Side-chain swaps in a nanobody against a Gemella nuclease domain protein

The target is the Phage-Barnase-EndoU-ColicinE5/D-RelE like nuclease 3 domain-containing protein from Gemella.

Target sequence: MGEIKVKINNKIKQQLDINIDVDEVIISRGLETHMKKSRHKHAIKYISYIENIIETPDYVGINPREKGVSLECIKLFEDNILLAIKLDMKNNYFYTASMYDITDAKLKSMIRSGRIKKYNN

Starting nanobody, numbered sequentially along the chain: QVQLVESGGGLVQAGGSLRLSCAASGFTFSTNTMYWYRQAPGKEREWVAAIHKIEGLIEYADSVKGRFTISRDNAKNTVYLQMNSLKPEDTAVYYCYVAITRPYWGQGTQVTVSA

A model of the two together, with the target as the first chain:
Amino acid sequence: MGEIKVKINNKIKQQLDINIDVDEVIISRGLETHMKKSRHKHAIKYISYIENIIETPDYVGINPREKGVSLECIKLFEDNILLAIKLDMKNNYFYTASMYDITDAKLKSMIRSGRIKKYNN
Amino acid sequence: QVQLVESGGGLVQAGGSLRLSCAASGFTFSTNTMYWYRQAPGKEREWVAAIHKIEGLIEYADSVKGRFTISRDNAKNTVYLQMNSLKPEDTAVYYCYVAITRPYWGQGTQVTVSA
Repeated sequence: MGEIKVKINNKIKQQLDINIDVDEVIISRGLETHMKKSRHKHAIKYISYIENIIETPDYVGINPREKGVSLECIKLFEDNILLAIKLDMKNNYFYTASMYDITDAKLKSMIRSGRIKKYNN
Repeated sequence: QVQLVESGGGLVQAGGSLRLSCAASGFTFSTNTMYWYRQAPGKEREWVAAIHKIEGLIEYADSVKGRFTISRDNAKNTVYLQMNSLKPEDTAVYYCYVAITRPYWGQGTQVTVSA
């Protein structure tokens, strides 16, 4: 089990039509190591703000290319930070799978396609 | 040192207008999305509007669409909120906000709309 737990806001679950009675997100111990191996090093400086990203994202969506439930929480710092949160179907909890920056062009594309939508609270 | 200083709040009658300003310093203004939030008495702070670093991308909360206009002047490092057709429910402390490598909040400016 991870070291730090954050509750996903029910308004986020409602906006994404997630009808699973699980609201706990485990901040994985291996997240930073995964980011280093996946060349996501630019986003490492935002790790201390993961709770803020989960609690008050700017945009939320579901990754349509992943099997299972894969949430995308996006916060617009000077960099556009995407936090990928996956449901572990076997053990019934959410966990932080990856965090990385996205380009302005990618952000704009995701908004235009409806993959992500503004989170209003 | 990052600073956000709001001004332009005050008392106004319903149907009136106010223009808020947020003077920003200590960071590269033109490359950062700027936000207005508000907090009414006894309520949680809520998002009002955003003017993105991405040109032409401006967003509003549903409760203010059509009445409020956000704008920015990169030469003056200033973001504005023009508030028209004000209602008593718009009464709140209005905050300027930016998230650079961490969140920064202004001290807020009070807007009071009387019936």

Nothing here is measured: every structure and every effect on binding is a computed prediction.

1. Is E55D predicted to bind more tightly or more loosely than the starting design? More loosely. The binder's E55, in CDR2, only grazes target K108, and with the shorter aspartate the complex cannot be modelled reliably. So faint a contact does not explain the loss. The starting sequence remains the working design.

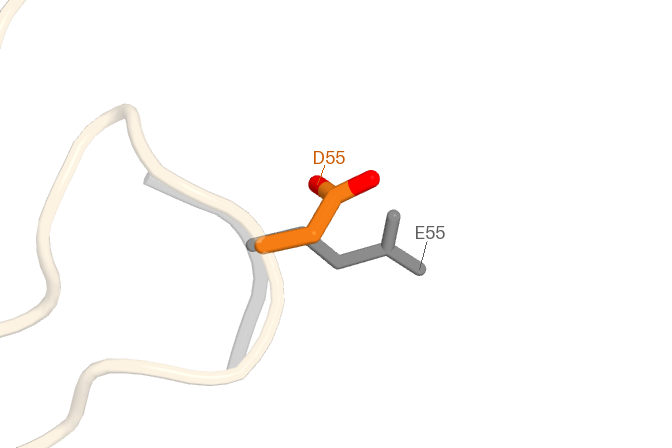
E55D, with the old side chain gray and the new one orange; target residues, blue in close-ups, are too distant to appear here. Each close-up shows one of several predicted models, with close polar atoms joined by dashes; the discussion ignores those that don't recur across predictions.

2. Is L57F expected to improve, impair or maintain binding? It likely maintains it. In CDR2, the binder's L57 brushes target Y59 and I111. Phenylalanine settles against I111, but binder I54 loses its packing on target L107. The gain and loss may cancel, and the swap is not kept.

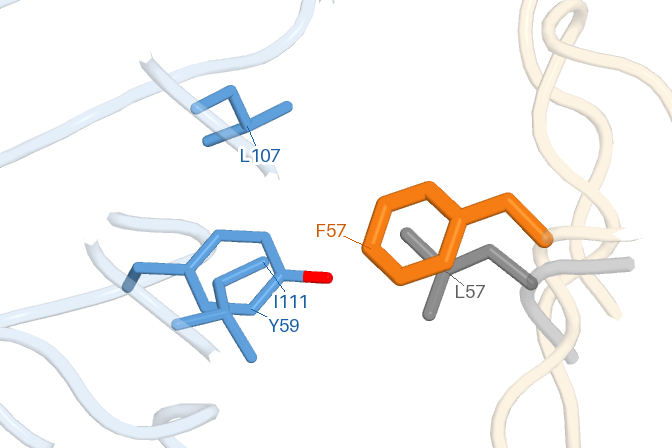
L57F beside target Y59, L107 and I111.

3. Does N32Y make the predicted association less stable? Yes, it does. The binder's N32, in CDR1, rests against target E78, whereas the tyrosine candidate has no dependable placement on the target. A large ring may fit poorly here, and N32 stays.

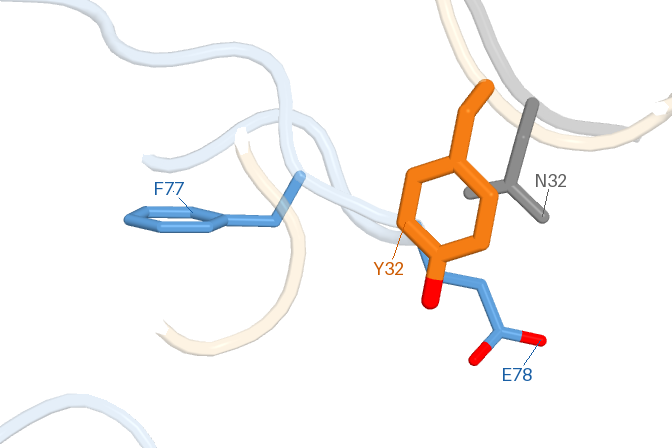
N32Y beside target F77 and E78.

4. Relative to the working design, is N32D modelled as a tighter or a looser binder? Looser. Aspartate is close to asparagine in size, yet it too leaves the binding arrangement uncertain. It would put a negative charge beside target E78. Together with the tyrosine result, this suggests that the position suits a small, neutral side chain.

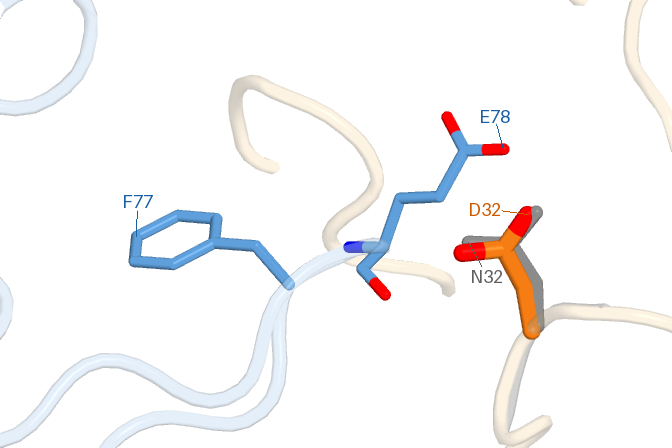
N32D laid onto the earlier design's pose, with target F77 and E78.

5. Should we expect Y35F to improve, impair or maintain binding? It likely improves it. The binder's Y35, in CDR1, lies against target D58 and hydrogen-bonds to it. Phenylalanine gives up that bond but packs against target D58, L76 and K118, so the ring may sit better without its hydroxyl. Elsewhere, binder T33 meets target L76, binder E44 forms a salt bridge with target K11, and binder K53 gains packing on target D104 while losing its hydrogen bond to target N80. Y35F enters the working design.

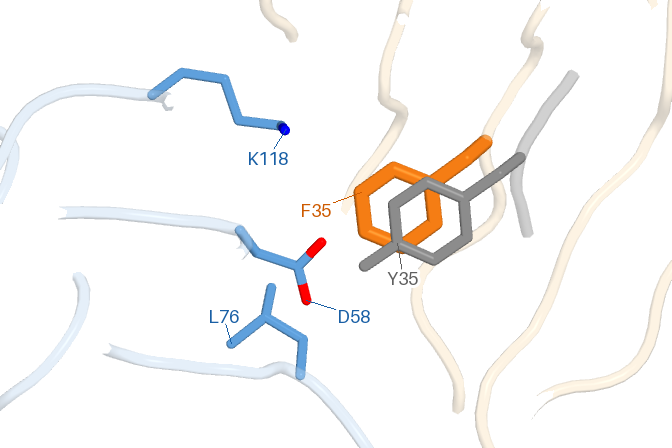
Y35F among target D58, L76 and K118.

6. Does R102Y destabilize the modelled complex? Yes, greatly. The binder's R102, in CDR3, lies against target Y49, while tyrosine only skims target Y49 and F77. Arginine's long, flexible, positively charged side chain may suit the aromatic Y49 better than a rigid ring does. R102 stays.

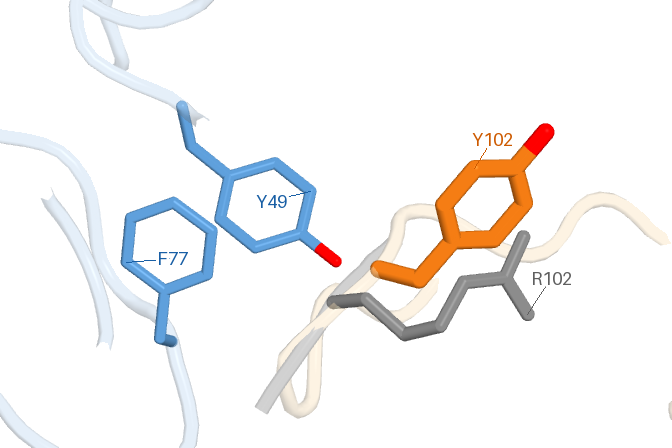
R102Y beside target Y49 and F77.

7. Is P103N predicted to bind more tightly or more loosely than the working design? More tightly. The binder's P103, in CDR3, rests on target Y49; asparagine instead hydrogen-bonds to target T56 and K75, which a proline side chain cannot do. Binder R45 and W47 gain backbone-mediated hydrogen bonds to target N121 and N120, respectively, and binder E59 reaches target I111. These gains apparently outweigh the lost packing of binder F35 on target L76 and binder L57 on target I111, and a lost backbone bond between binder A99 and target E78. The working design becomes Y35F/P103N.

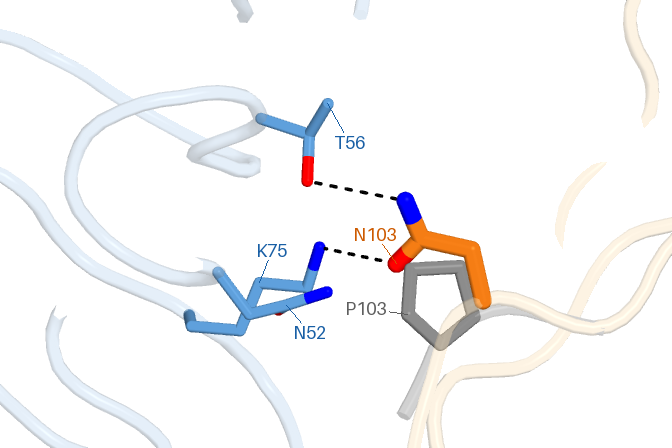
P103N with the old binder laid onto the new pose, beside target N52, T56 and K75.

8. Is E59F expected to improve, impair or maintain binding? It likely impairs it severely. The binder's E59, in CDR2, hydrogen-bonds to target Y59 and packs against that residue and target I111. With phenylalanine, no trustworthy arrangement emerges. The ring cannot supply the hydrogen bond and may be too bulky, and the swap is dropped.

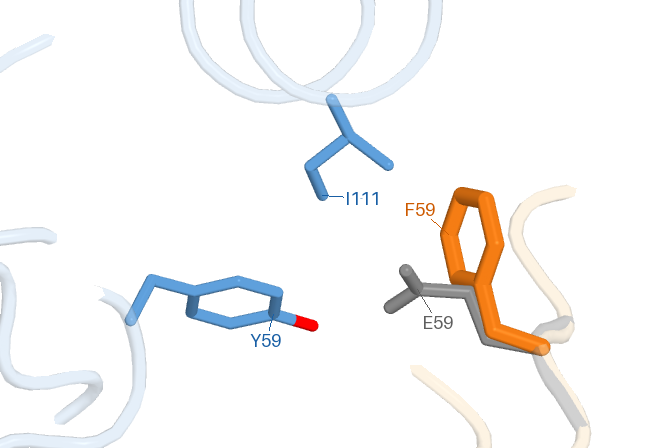
E59F laid onto the earlier design's pose, with target Y59 and I111.

9. Does N103W make the computed association less stable? Yes, much less stable. Tryptophan trades the binder's hydrogen bonds to target T56 and K75 for packing on target Y49 and N52. Nearby, binder I100 gains packing and a backbone bond with target E78, and the backbone of binder T101 bonds to target Y49. However, hydrogen bonds from binder R45 to target N121 and binder Y97 to target D58 vanish, as does binder E59's contact with target I111. Bulk seems a poor substitute for this polar network, and N103 stays.

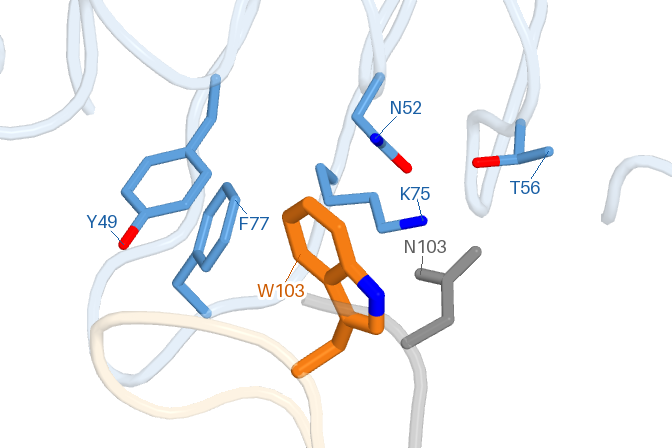
N103W among target Y49, N52, T56, K75 and F77.

10. Is the E59Y candidate predicted to be a tighter or a looser binder? Far looser. Tyrosine can form hydrogen bonds, but no reliable complex is found when it replaces the glutamate that contacts target Y59 and I111. Both aromatic swaps fare badly, suggesting that glutamate's slimmer shape or its charge matters. The binder keeps E59.

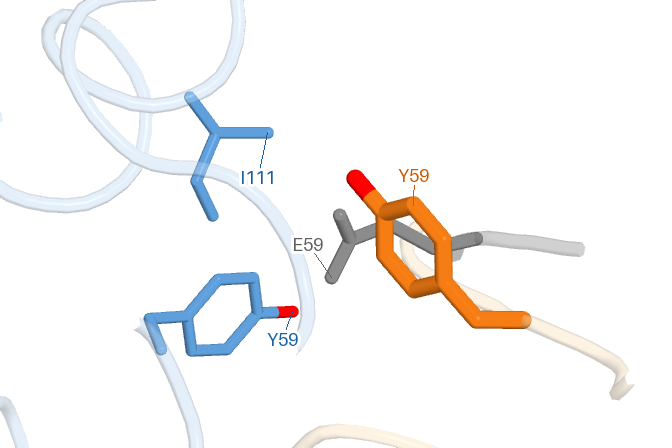
Binder swap E59Y beside target Y59 and I111.

11. Should T101Y be expected to improve, impair or maintain binding? It likely maintains it. The binder's T101, in CDR3, hardly reaches target Y49, and tyrosine makes only glancing contact with target Y49, F77 and E78. At target N121, packing by binder Y37 appears while the hydrogen bond from binder R45 disappears. The larger side chain seems to add little and is not adopted.

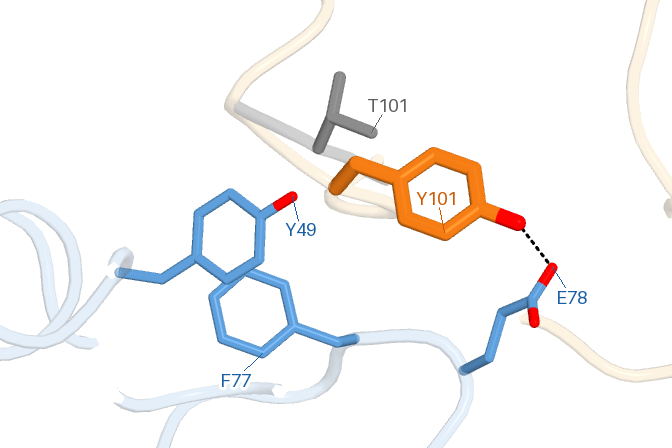
T101Y beside target Y49, F77 and E78.

12. Does H52Y make the predicted complex less stable? Yes, by a wide margin. The binder's H52, in CDR2, both hydrogen-bonds to target Y59 and leans against it. The tyrosine candidate cannot be placed with confidence, perhaps because its longer side chain cannot reproduce histidine's bonding geometry. H52 stays.

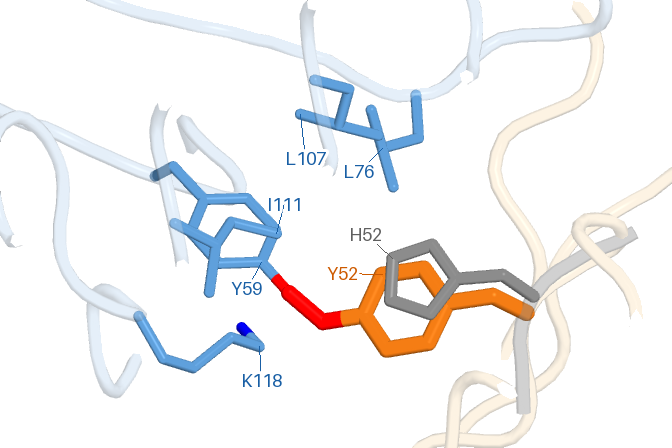
H52Y among target Y59, L76, L107, I111 and K118.

13. Relative to the working design, is I100L modelled as tighter or looser? Looser. At this CDR3 position, isoleucine and leucine alike merely brush target F77. The candidate even adds packing of binder A99 on target K75 and binder T101 on target Y49, so the contacts do not account for the decline. I100 stays.

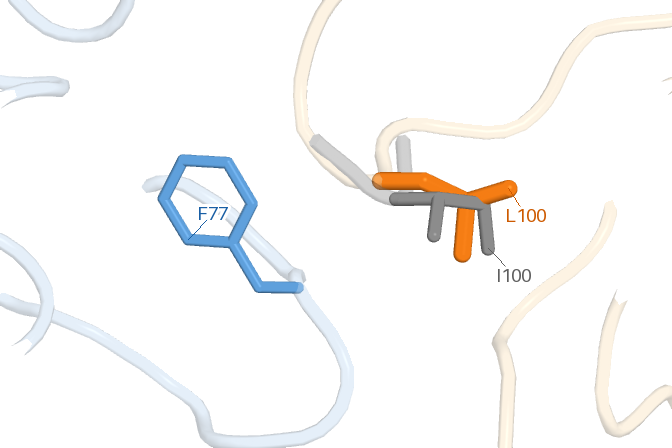
I100L beside target F77.

14. Is L57V expected to improve, impair or maintain binding? It likely impairs it. The binder's L57 now rests against target K108, and so does valine. The unchanged partner offers no clear explanation, although the shorter side chain may cover less of the target helix. The swap is discarded.

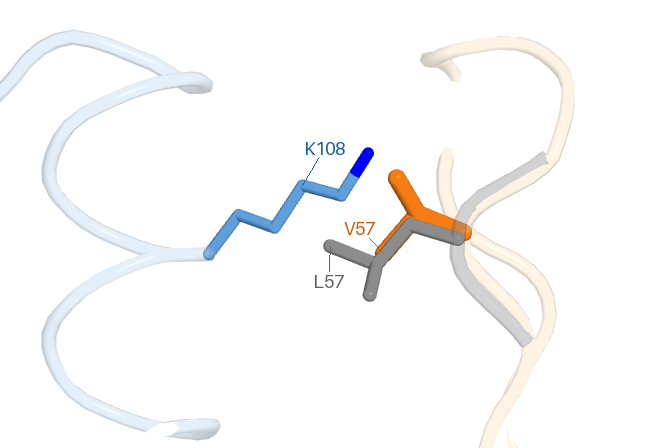
L57V beside target K108.

15. Does L57F, tried on the present working design, make the predicted association less stable? No, it becomes far more stable. Where leucine packs against target K108, phenylalanine spans target L107, K108 and I111, probably burying more of the helix's nonpolar surface. Binder F35 regains target L76 and binder Y37 meets target N121, while binder H52 loses its packing on target Y59 but keeps the hydrogen bond. The same swap is neutral in candidate 2, so its benefit appears to depend on Y35F, P103N or both. The working design becomes Y35F/L57F/P103N.

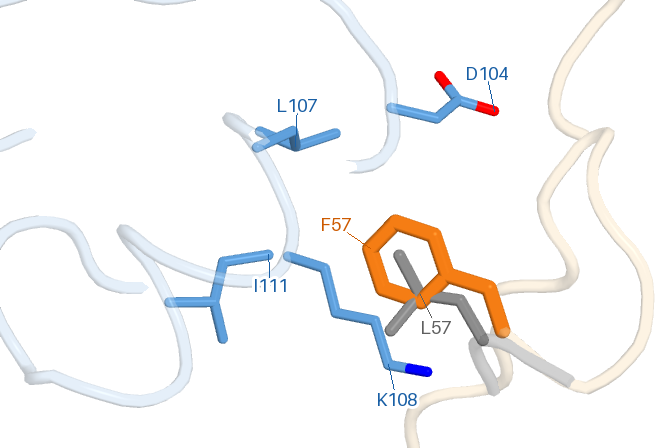
L57F among target D104, L107, K108 and I111.

16. Is T101W predicted to bind more tightly or more loosely? Neither; computed affinity is about the same. Tryptophan turns the binder's faint touch on target Y49 into real packing. As with tyrosine, the added ring brings no clear advantage, suggesting that this position is peripheral. T101 stays.

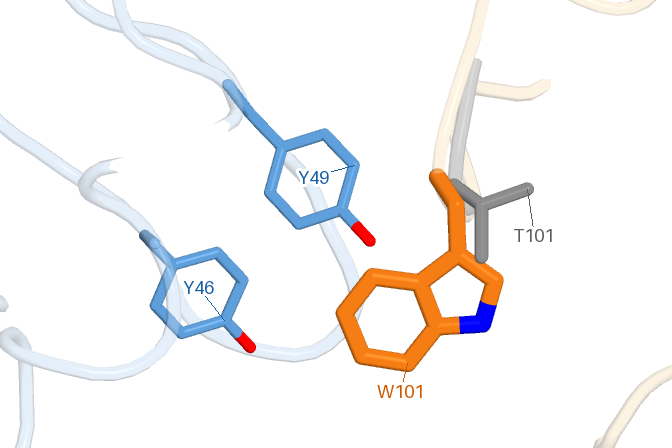
T101W beside target Y46 and Y49.

17. Should we expect F57Y to improve, impair or maintain binding? It likely impairs it sharply. The binder's new tyrosine still lies against target K108 and I111 but loses target L107. Only a hydroxyl is added, and it may be costly to bury or may push the ring away from that leucine. F57 stays.

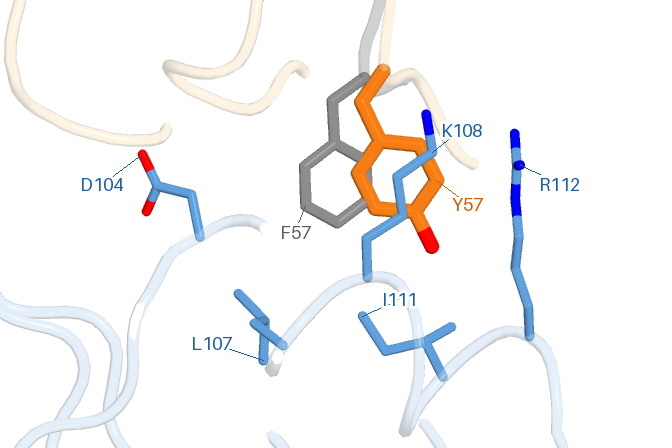
F57Y among target D104, L107, K108, I111 and R112.

18. Does A99K destabilize the modelled association? Yes, strongly. The binder's A99, in CDR3, sits against target F77, and the lysine candidate yields no convincing complex. A long, charged side chain may be crowded here or repelled by nearby target K75. A99 stays.

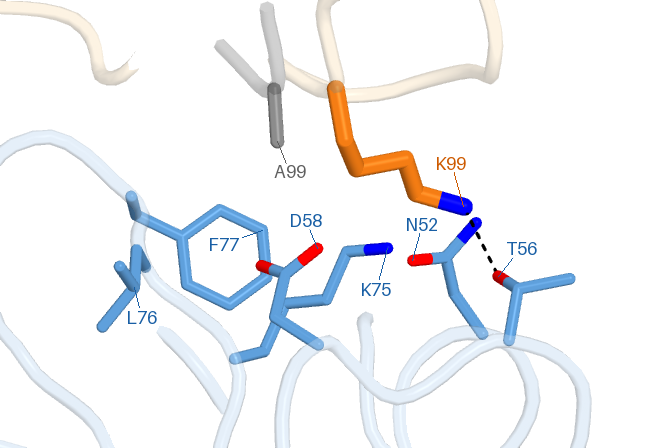
A99K among target N52, T56, D58, K75, L76 and F77.

19. Is H52S predicted to be a tighter or a looser binder than the working design? Much looser. The binder's H52 hydrogen-bonds to target Y59, and with serine the placement on the target becomes uncertain. Both a smaller and a larger hydroxyl-bearing residue do poorly, so histidine's particular reach and shape probably matter. H52 stays.

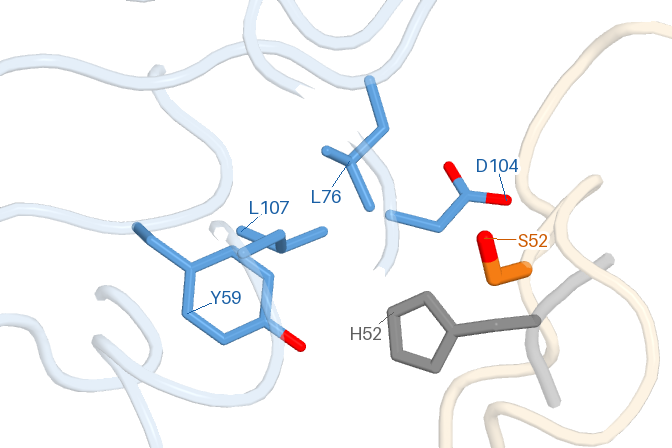
H52S among target Y59, L76, D104 and L107.

The best design overall is Y35F/L57F/P103N. It is predicted to bind far better than the starting nanobody, and its interface is modelled with confidence.

Final sequence: QVQLVESGGGLVQAGGSLRLSCAASGFTFSTNTMFWYRQAPGKEREWVAAIHKIEGFIEYADSVKGRFTISRDNAKNTVYLQMNSLKPEDTAVYYCYVAITRNYWGQGTQVTVSA

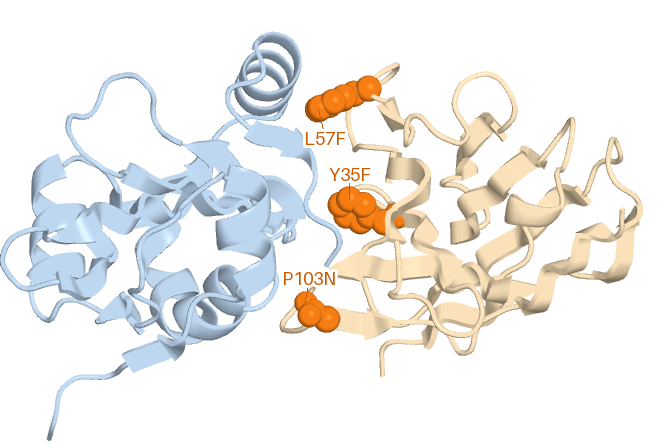
The whole final complex, with the target pale blue, the binder pale orange and the side chains changed by Y35F/L57F/P103N as orange spheres.

Against this target, the predictions favor phenylalanine over tyrosine at binder positions 35 and 57. F35 covers target D58, L76 and K118, while F57, with the other retained swaps in place, covers the target helix at L107, K108 and I111. They also favor specific polar side chains: binder H52 and E59 bonding to target Y59, and binder N103 bonding, in the final model, to target N52, T56 and K75. That model also has salt bridges from binder E44 to target K11 and binder K53 to target D104, though no swap tests them.

Elsewhere on the binder, the predictions favor keeping A99 small against target F77 and retaining N32, E55, I100 and R102. They disfavor large aromatic replacements at 32, 52, 59, 102 and 103, aspartate at 32 or 55, serine at 52, valine at 57 and lysine at 99. Position 101 tolerates large rings but gains no clear predicted affinity from them.